# Mutating a minibinder against a Paenibacillus methyltransferase domain-containing protein

The target is a methyltransferase domain-containing protein from Paenibacillus.

Target sequence: MTLTSFFRECDPKLKQVVIPLPSFWWSRPYEYAWASQYAQGCVLDAACGISHPFKFWLTEHCDEVHGCDLDPRILSHAAILQDIVVDFGEQEAAWIKQEGYLHRLKLLRADLGMLPYGNESFDTIFCISVFEHLPDAVKPAVMQEFHRTLKGGATLVMTLDYPLANPAFMVQAIQDSGFELKEPHDFSIPEDAITGQGLMCYRLLLTKKPSS

Starting binder: MEKFLEYLSPEARAAYERLRRDRSFSKRAKFGGGEAVIKEFFDAHGLPFSDYFSIKTAYYYYKDRE

The two are predicted to dock like this:
Amino acid sequence: MTLTSFFRECDPKLKQVVIPLPSFWWSRPYEYAWASQYAQGCVLDAACGISHPFKFWLTEHCDEVHGCDLDPRILSHAAILQDIVVDFGEQEAAWIKQEGYLHRLKLLRADLGMLPYGNESFDTIFCISVFEHLPDAVKPAVMQEFHRTLKGGATLVMTLDYPLANPAFMVQAIQDSGFELKEPHDFSIPEDAITGQGLMCYRLLLTKKPSS
Amino acid sequence: MEKFLEYLSPEARAAYERLRRDRSFSKRAKFGGGEAVIKEFFDAHGLPFSDYFSIKTAYYYYKDRE
Repeated sequence: MTLTSFFRECDPKLKQVVIPLPSFWWSRPYEYAWASQYAQGCVLDAACGISHPFKFWLTEHCDEVHGCDLDPRILSHAAILQDIVVDFGEQEAAWIKQEGYLHRLKLLRADLGMLPYGNESFDTIFCISVFEHLPDAVKPAVMQEFHRTLKGGATLVMTLDYPLANPAFMVQAIQDSGFELKEPHDFSIPEDAITGQGLMCYRLLLTKKPSS
Repeated sequence: MEKFLEYLSPEARAAYERLRRDRSFSKRAKFGGGEAVIKEFFDAHGLPFSDYFSIKTAYYYYKDRE
């Protein structure tokens, strides 16, 4: 049973997500191993990044995959492939191109606070190490748009860096947004919490409440 | 002055100001480069790499408000 909790050194991790992950990505192997369990149906990888391969992996496991990012390079396959060259290597970029992953994705440039999708479009939204980096002023609108675009009873899958996103702040944001935190949860910091660059990482599994 | 800086924490703002004085960073990296290259610059300056993501998001949300 997946918990809302800090990632631990003993947790599962992936060495490869379509392509081998860079060694300096200290948390992503754990985040992707966990988040992948919720891949089903029509999904959104919110602020999916340019070189980040989770969106490609989703195309193998979901019926329909949407990705969005504010970075305008999201609209250019050439720019995406160039970033994969930088972060992974030329062979990895050639593989992504050859296998046609970019043609399986529905990519848009978008502000998360004004998503270009209809109501109740997604079975799952992924928000991987994104929310804590948004300007505080846009965070409520982003939660509202995740809520609006999720199907009733559907899942919001988030990972966040600590202490950039305080769990108490997130509990309040969840309560204000019409989401429920999936139980059980534990915000205590374990002795073997994964660490990198002075940070730890935790996961939130949220469900959209029924309308009242 | 770049107005998106108003939306950064003091730490992230200081990191950006440090990096913008590095001519090599301005030439090679800018927001929109690959993470591996950006990380090299953060490491060289002793800056937490997570500040890059906060700087980048503020930049794209607010860059046209100058």

All structures and changes in binding described here are computed, not measured.

## Round 1: Val37→Asn/Tyr62→Glu

Binder Val37 grazes target Val86, and binder Tyr62 rests on target Pro135. Checked in silico, Val37→Asn/Tyr62→Glu looks like a large downgrade, and the starting binder remains the working design. The variant cannot be placed reliably on the target. Both mutations bring polar groups to nonpolar partners, so either could be responsible.

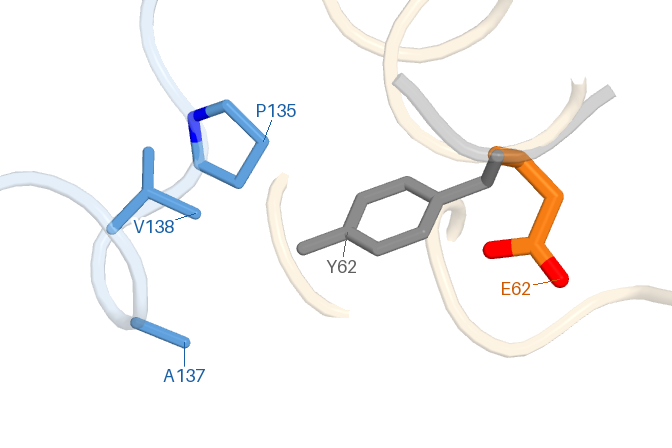
Tyr62→Glu near target Pro135, Ala137 and Val138, with the old side chain gray, the new one orange and target residues blue. These views use one predicted model apiece and draw its polar contacts as dashes; the description keeps to bonds found in a majority of the models.

## Round 2: Phe49→Tyr/Ser54→Lys/Lys63→Tyr

Binder Phe49 lies against target Gln197, Ser54 hydrogen-bonds to target His133, and Lys63 sits near the like charge of target Arg109. When these mutations enter the working design, predicted binding declines sharply, and they are dropped. No dependable binding mode emerges. A long lysine may not fit where serine did, though its effect is not isolated.

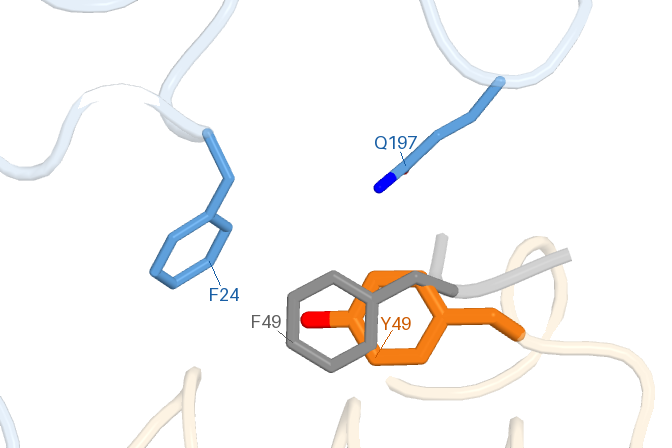
Phe49→Tyr with target Phe24 and Gln197.

## Round 3: Gly32→Ser/Tyr61→Arg

The backbone of binder Gly32 hydrogen-bonds to target Arg73. Binder Tyr61 contacts target Leu70, Asp111, Leu134, Pro135 and Val138, and hydrogen-bonds to Asp111 and the Leu112 backbone. Consider Gly32→Ser/Tyr61→Arg: predicted affinity is greatly lowered, so the working design stands. The variant's placement is uncertain. Arginine may be unwelcome in this largely hydrophobic patch, or position 32 may need glycine's flexibility.

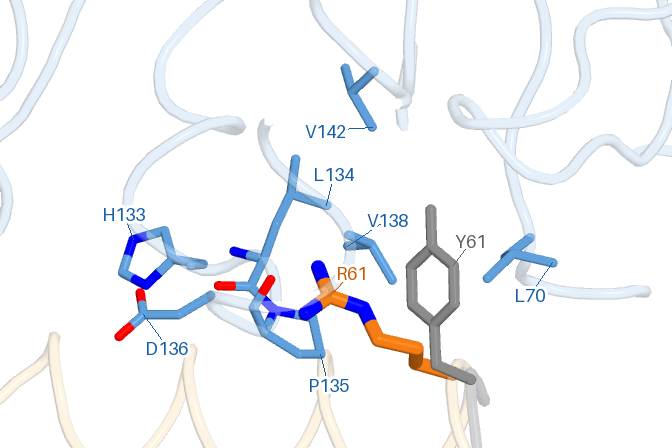
Tyr61→Arg, overlaid on the earlier pose, near target Leu70, Leu134, Pro135 and Val138.

## Round 4: Ala36→Arg/Tyr61→Ile

Binder Ala36 touches target Phe24 and makes a backbone hydrogen bond to target Asp87, while Tyr61 occupies the patch around target Leu70. When you put in Ala36→Arg/Tyr61→Ile, predicted affinity rises, and the variant becomes the working design.

Arg36 keeps alanine's contacts and adds hydrogen bonds to the backbone of target Val86 and Asp87. Ile61 gives up tyrosine's hydrogen bonds but retains target Leu70, Pro135 and Val138. Nearby, binder Asp64 and Arg65 form salt bridges with target Arg109 and Asp111, respectively, and binder Lys63 no longer crowds Arg109. The smaller isoleucine may let this end of the helix settle better, but neither mutation can be credited alone.

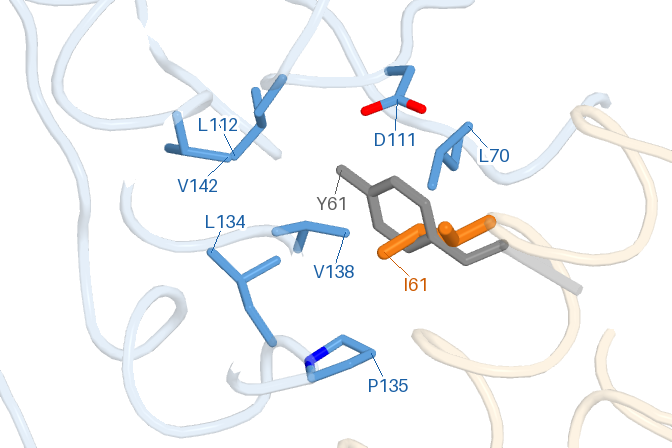
Tyr61→Ile with target Leu70, Asp111, Pro135 and Val138.

## Round 5: Val37→Ile

Binder Val37 now sits against target Val86. Checked computationally, Val37→Ile looks like a major step down and is not retained. The model finds no trustworthy pose, which the contacts do not explain for so conservative a mutation.

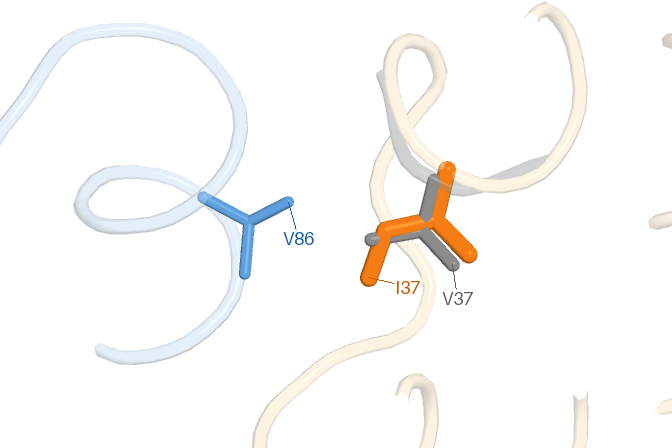
Val37→Ile beside target Val86.

## Round 6: Gly33→Asn

Binder Gly33, in a short loop, makes only glancing contact with target Arg73 and Asp83. When Gly33→Asn is introduced, predicted binding weakens greatly, so glycine stays. The complex is no longer well defined. The loop may need a backbone conformation that favors glycine, or may lack room for asparagine.

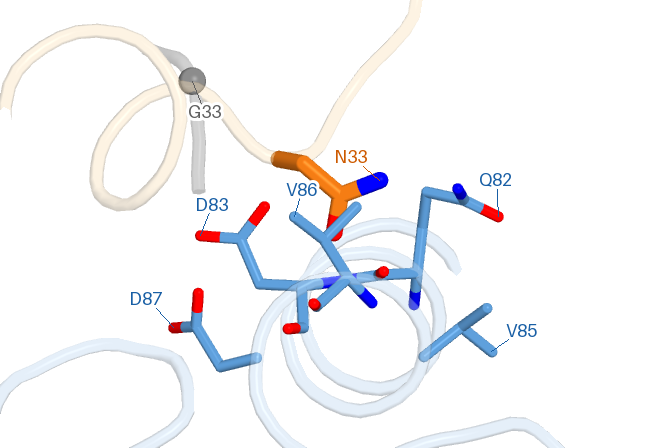
Gly33→Asn, overlaid on the earlier pose, near target Asp83, Val86 and Asp87.

## Round 7: Arg36→Asp/Ser54→Asn

Binder Arg36 contacts target Phe24 and hydrogen-bonds to the backbone of target Val86 and Asp87; Ser54 bonds to target His133. With Arg36→Asp/Ser54→Asn, computed affinity is much lower, and the pair is discarded. No convincing pose remains. Aspartate is the likelier culprit, since it removes arginine's hydrogen-bond donors and puts a negative charge beside target Asp87.

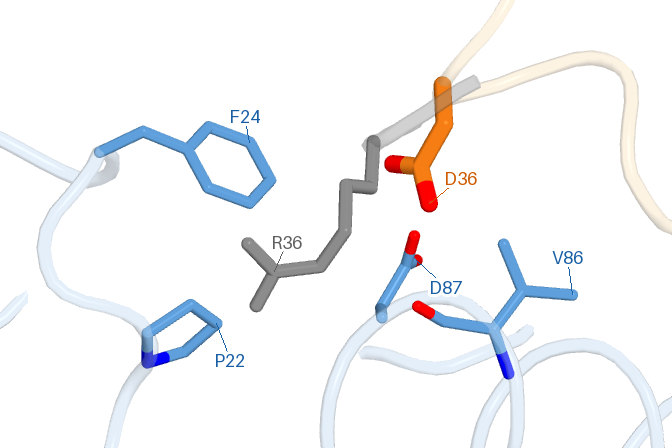
Arg36→Asp, overlaid on the earlier pose, near target Phe24, Val86 and Asp87.

## Round 8: Ala29→Phe/Gly34→Ser/Val37→Ile

Binder Ala29 has no stable target contact, Gly34 brushes target Asp83, Val86 and Asp87, and Val37 meets target Val86. When you make these three mutations, predicted affinity rises, and all pass into the working design.

Ser34 hydrogen-bonds to target Asp83 and lies against Val86, Ile37 keeps the Val86 contact, and Phe29 has no steady partner on the target. The new hydrogen bond is a plausible, unisolated source of the gain. Ile37 fared badly alone in round 5, so its effect apparently depends on the accompanying mutations.

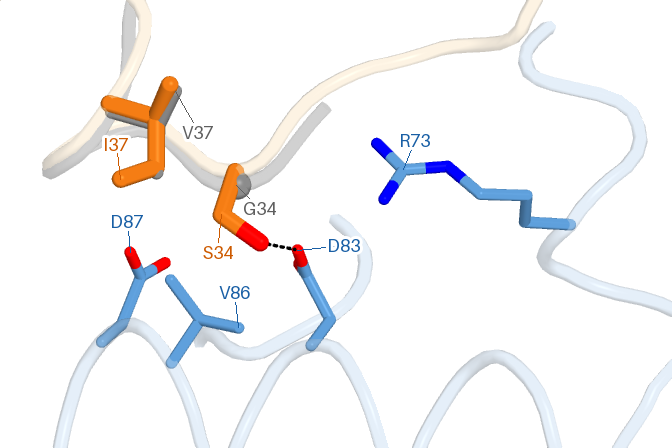
Gly34→Ser/Val37→Ile with target Arg73, Asp83, Val86 and Asp87.

## Round 9: Phe49→Glu/Lys56→Glu/Thr57→Ser

Binder Phe49 skims target Gln197, Lys56 forms a salt bridge with target Asp71 near target Arg73, and Thr57 touches target Leu134. In silico, this trio looks like a severe downgrade, leaving the working design unchanged. The variant has no reliable placement. Glu56 would turn attraction to Asp71 into repulsion, although the nonpolar surface lost at the other positions may also matter.

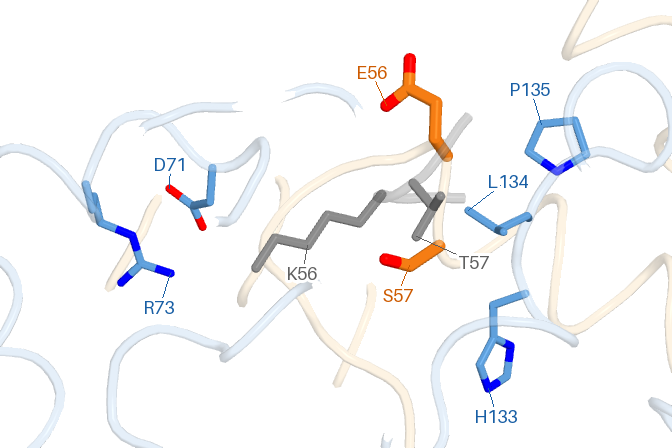
Lys56→Glu/Thr57→Ser, overlaid on the earlier pose, near target Asp71, Arg73 and Leu134.

## Round 10: Arg36→Leu/Thr57→Glu/Tyr62→Ile

Binder Arg36 bonds to the backbone of target Val86 and Asp87, Thr57 meets target Leu134, and Tyr62 covers target Pro135. When all three are mutated, modelled binding declines steeply, and none is carried forward. The pose becomes uncertain. Leucine's side chain cannot hydrogen-bond, glutamate brings charge to a nonpolar contact, and isoleucine offers proline no aromatic face; any of these could contribute.

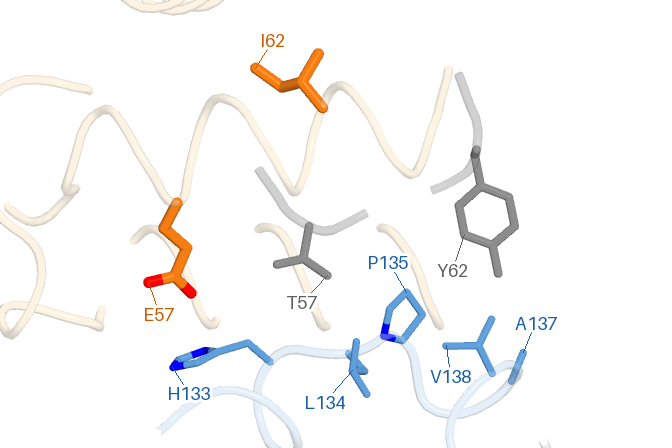
Thr57→Glu/Tyr62→Ile, overlaid on the earlier pose, near target His133, Leu134 and Pro135.

## Round 11: Ser34→Arg

Binder Ser34 hydrogen-bonds to target Asp83 and touches target Val86. Consider Ser34→Arg: expected affinity is strongly lowered, and serine is kept. No credible binding mode is found, despite the acidic target residues nearby. Since glycine and serine are both accommodated, arginine is probably too large for this loop position.

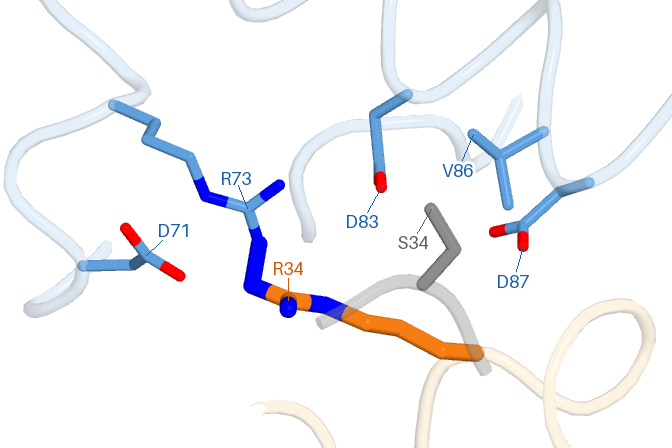
Ser34→Arg with target Arg73, Asp83, Val86 and Asp87.

## Round 12: Lys30→Phe

Binder Lys30 makes no lasting contact with the target. When you put in Lys30→Phe, predicted affinity rises, giving a new working design. Phe30 makes no lasting contact either, so the interface does not explain the gain. An effect on the binder's own fold is possible.

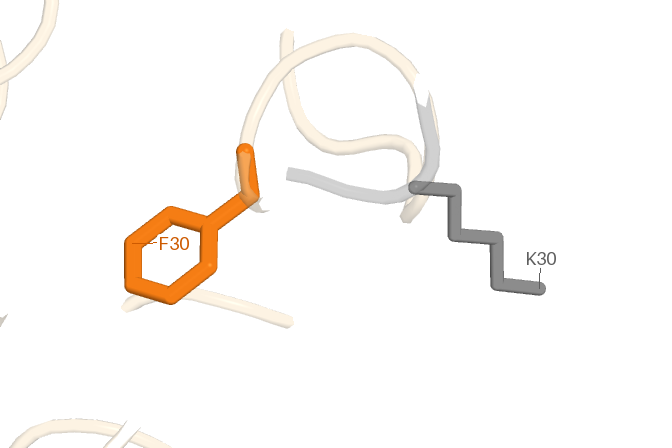
Lys30→Phe, with the old binder overlaid on the new pose and no target residue close enough to draw.

## Round 13: Glu35→Ala/Lys39→Phe

Binder Glu35 and Lys39 both lie against target Phe24, and Glu35 also hydrogen-bonds to target Trp25 and His52 and, through its backbone, to Asp87. Checked in silico, Glu35→Ala/Lys39→Phe looks like a large downgrade and is set aside.

Phe39 still meets target Phe24, but Ala35 keeps only the backbone bond, and binder Phe49 loses target Gln197. Removing glutamate's side-chain hydrogen bonds is the likeliest cause, though it is not tested separately.

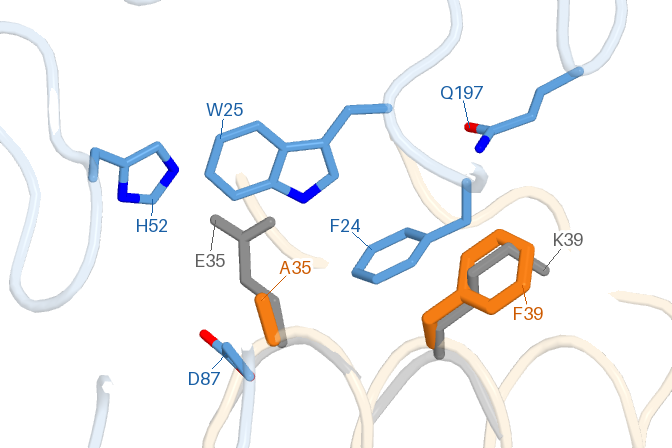
Glu35→Ala/Lys39→Phe with target Phe24, Trp25, His52 and Asp87.

## Round 14: Ser50→Thr/Ser54→Asn/Ile61→Met

Binder Ser50 lightly contacts target His133, Leu164, Gln197 and Leu199. Ser54 bonds to target His133, and Ile61 nestles against target Leu70, Pro135 and Val138. When these mutations are introduced, predicted binding declines, and the working design is retained.

Thr50 presses against target Leu164 and Leu199, Asn54 bonds to the target's His133 backbone, and Met61 keeps isoleucine's partners. These contacts offer no clear reason for the loss. The surviving pose does support the suspicion that Asp36 was the greater problem in round 7.

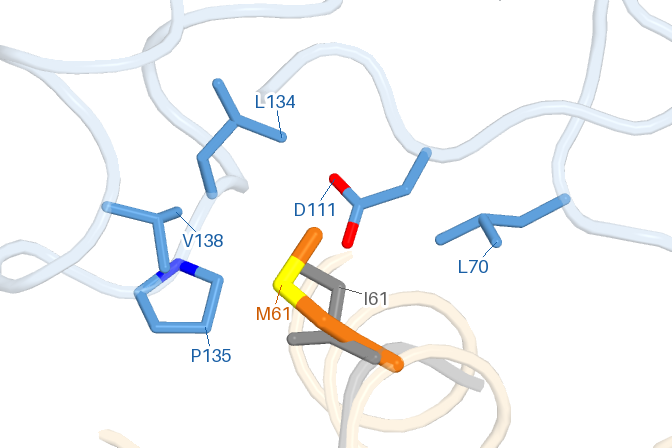
Ile61→Met with target Leu70, Pro135 and Val138.

## Round 15: Phe49→Leu/Phe53→Tyr/Ala58→Gly

Binder Phe49 rests on target Gln197, Phe53 leans on target His133, and Ala58 just reaches target Pro135. With this trio, predicted affinity is greatly lowered, so the working design stands. The variant cannot be positioned with confidence. Glycine may destabilize the helix carrying all three sites, or the altered side chains at 49 and 53 may fit poorly.

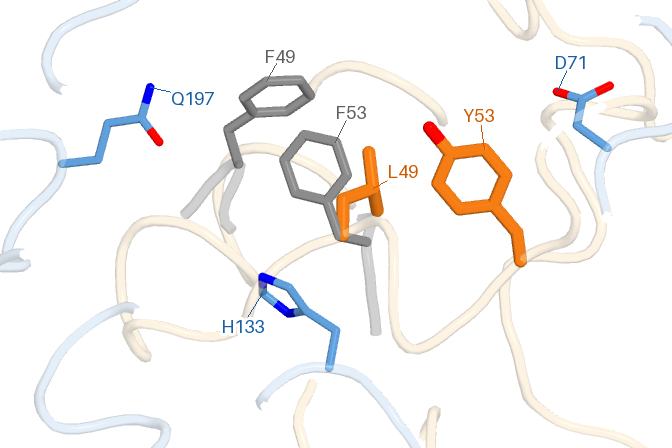
Phe49→Leu/Phe53→Tyr, overlaid on the earlier pose, near target His133 and Gln197.

## The resulting design

The best design comes from round 12 and carries Ala29→Phe/Lys30→Phe/Gly34→Ser/Ala36→Arg/Val37→Ile/Tyr61→Ile. It is predicted to bind far better than the starting binder, with a confidently modelled interface.

Final binder: MEKFLEYLSPEARAAYERLRRDRSFSKRFFFGGSERIIKEFFDAHGLPFSDYFSIKTAYYIYKDRE

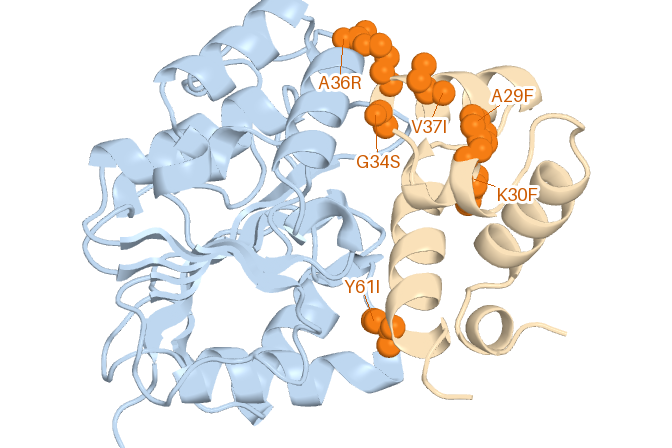
The final complex, with the target pale blue, the binder pale orange and side chains that differ from the start as orange spheres.

## What the target wants from a binder

The predictions favor two main contact regions. In the first, binder Gly32 and Gly33 offer their backbones to target Arg73, and a small Ser34 bonds to target Asp83. Binder Glu35 accepts hydrogen bonds from target Trp25 and His52, while Arg36 donates them to the backbone of target Val86 and Asp87. Nonpolar Ile37 meets target Val86, though it is favored only alongside the mutations at 29 and 34.

In the second, a binder helix presents aromatic Phe49 to target Gln197, Phe53 and small, polar Ser54 to His133, positive Lys56 to Asp71, and Thr57 to Leu134. Hydrophobic Tyr60, Ile61 and Tyr62 cover the target surface around Leu70, Pro72, Pro135 and Val138, and binder Arg65 pairs with target Asp111. Binder Phe29 and Phe30 are retained without steady target contacts.

The predictions argue most directly against asparagine at binder position 33 and arginine at 34. More tentatively, because these mutations come in combinations, they disfavor removing Glu35, placing acids at 36 or 56, and putting charges on the nonpolar contacts at 57, 61 and 62.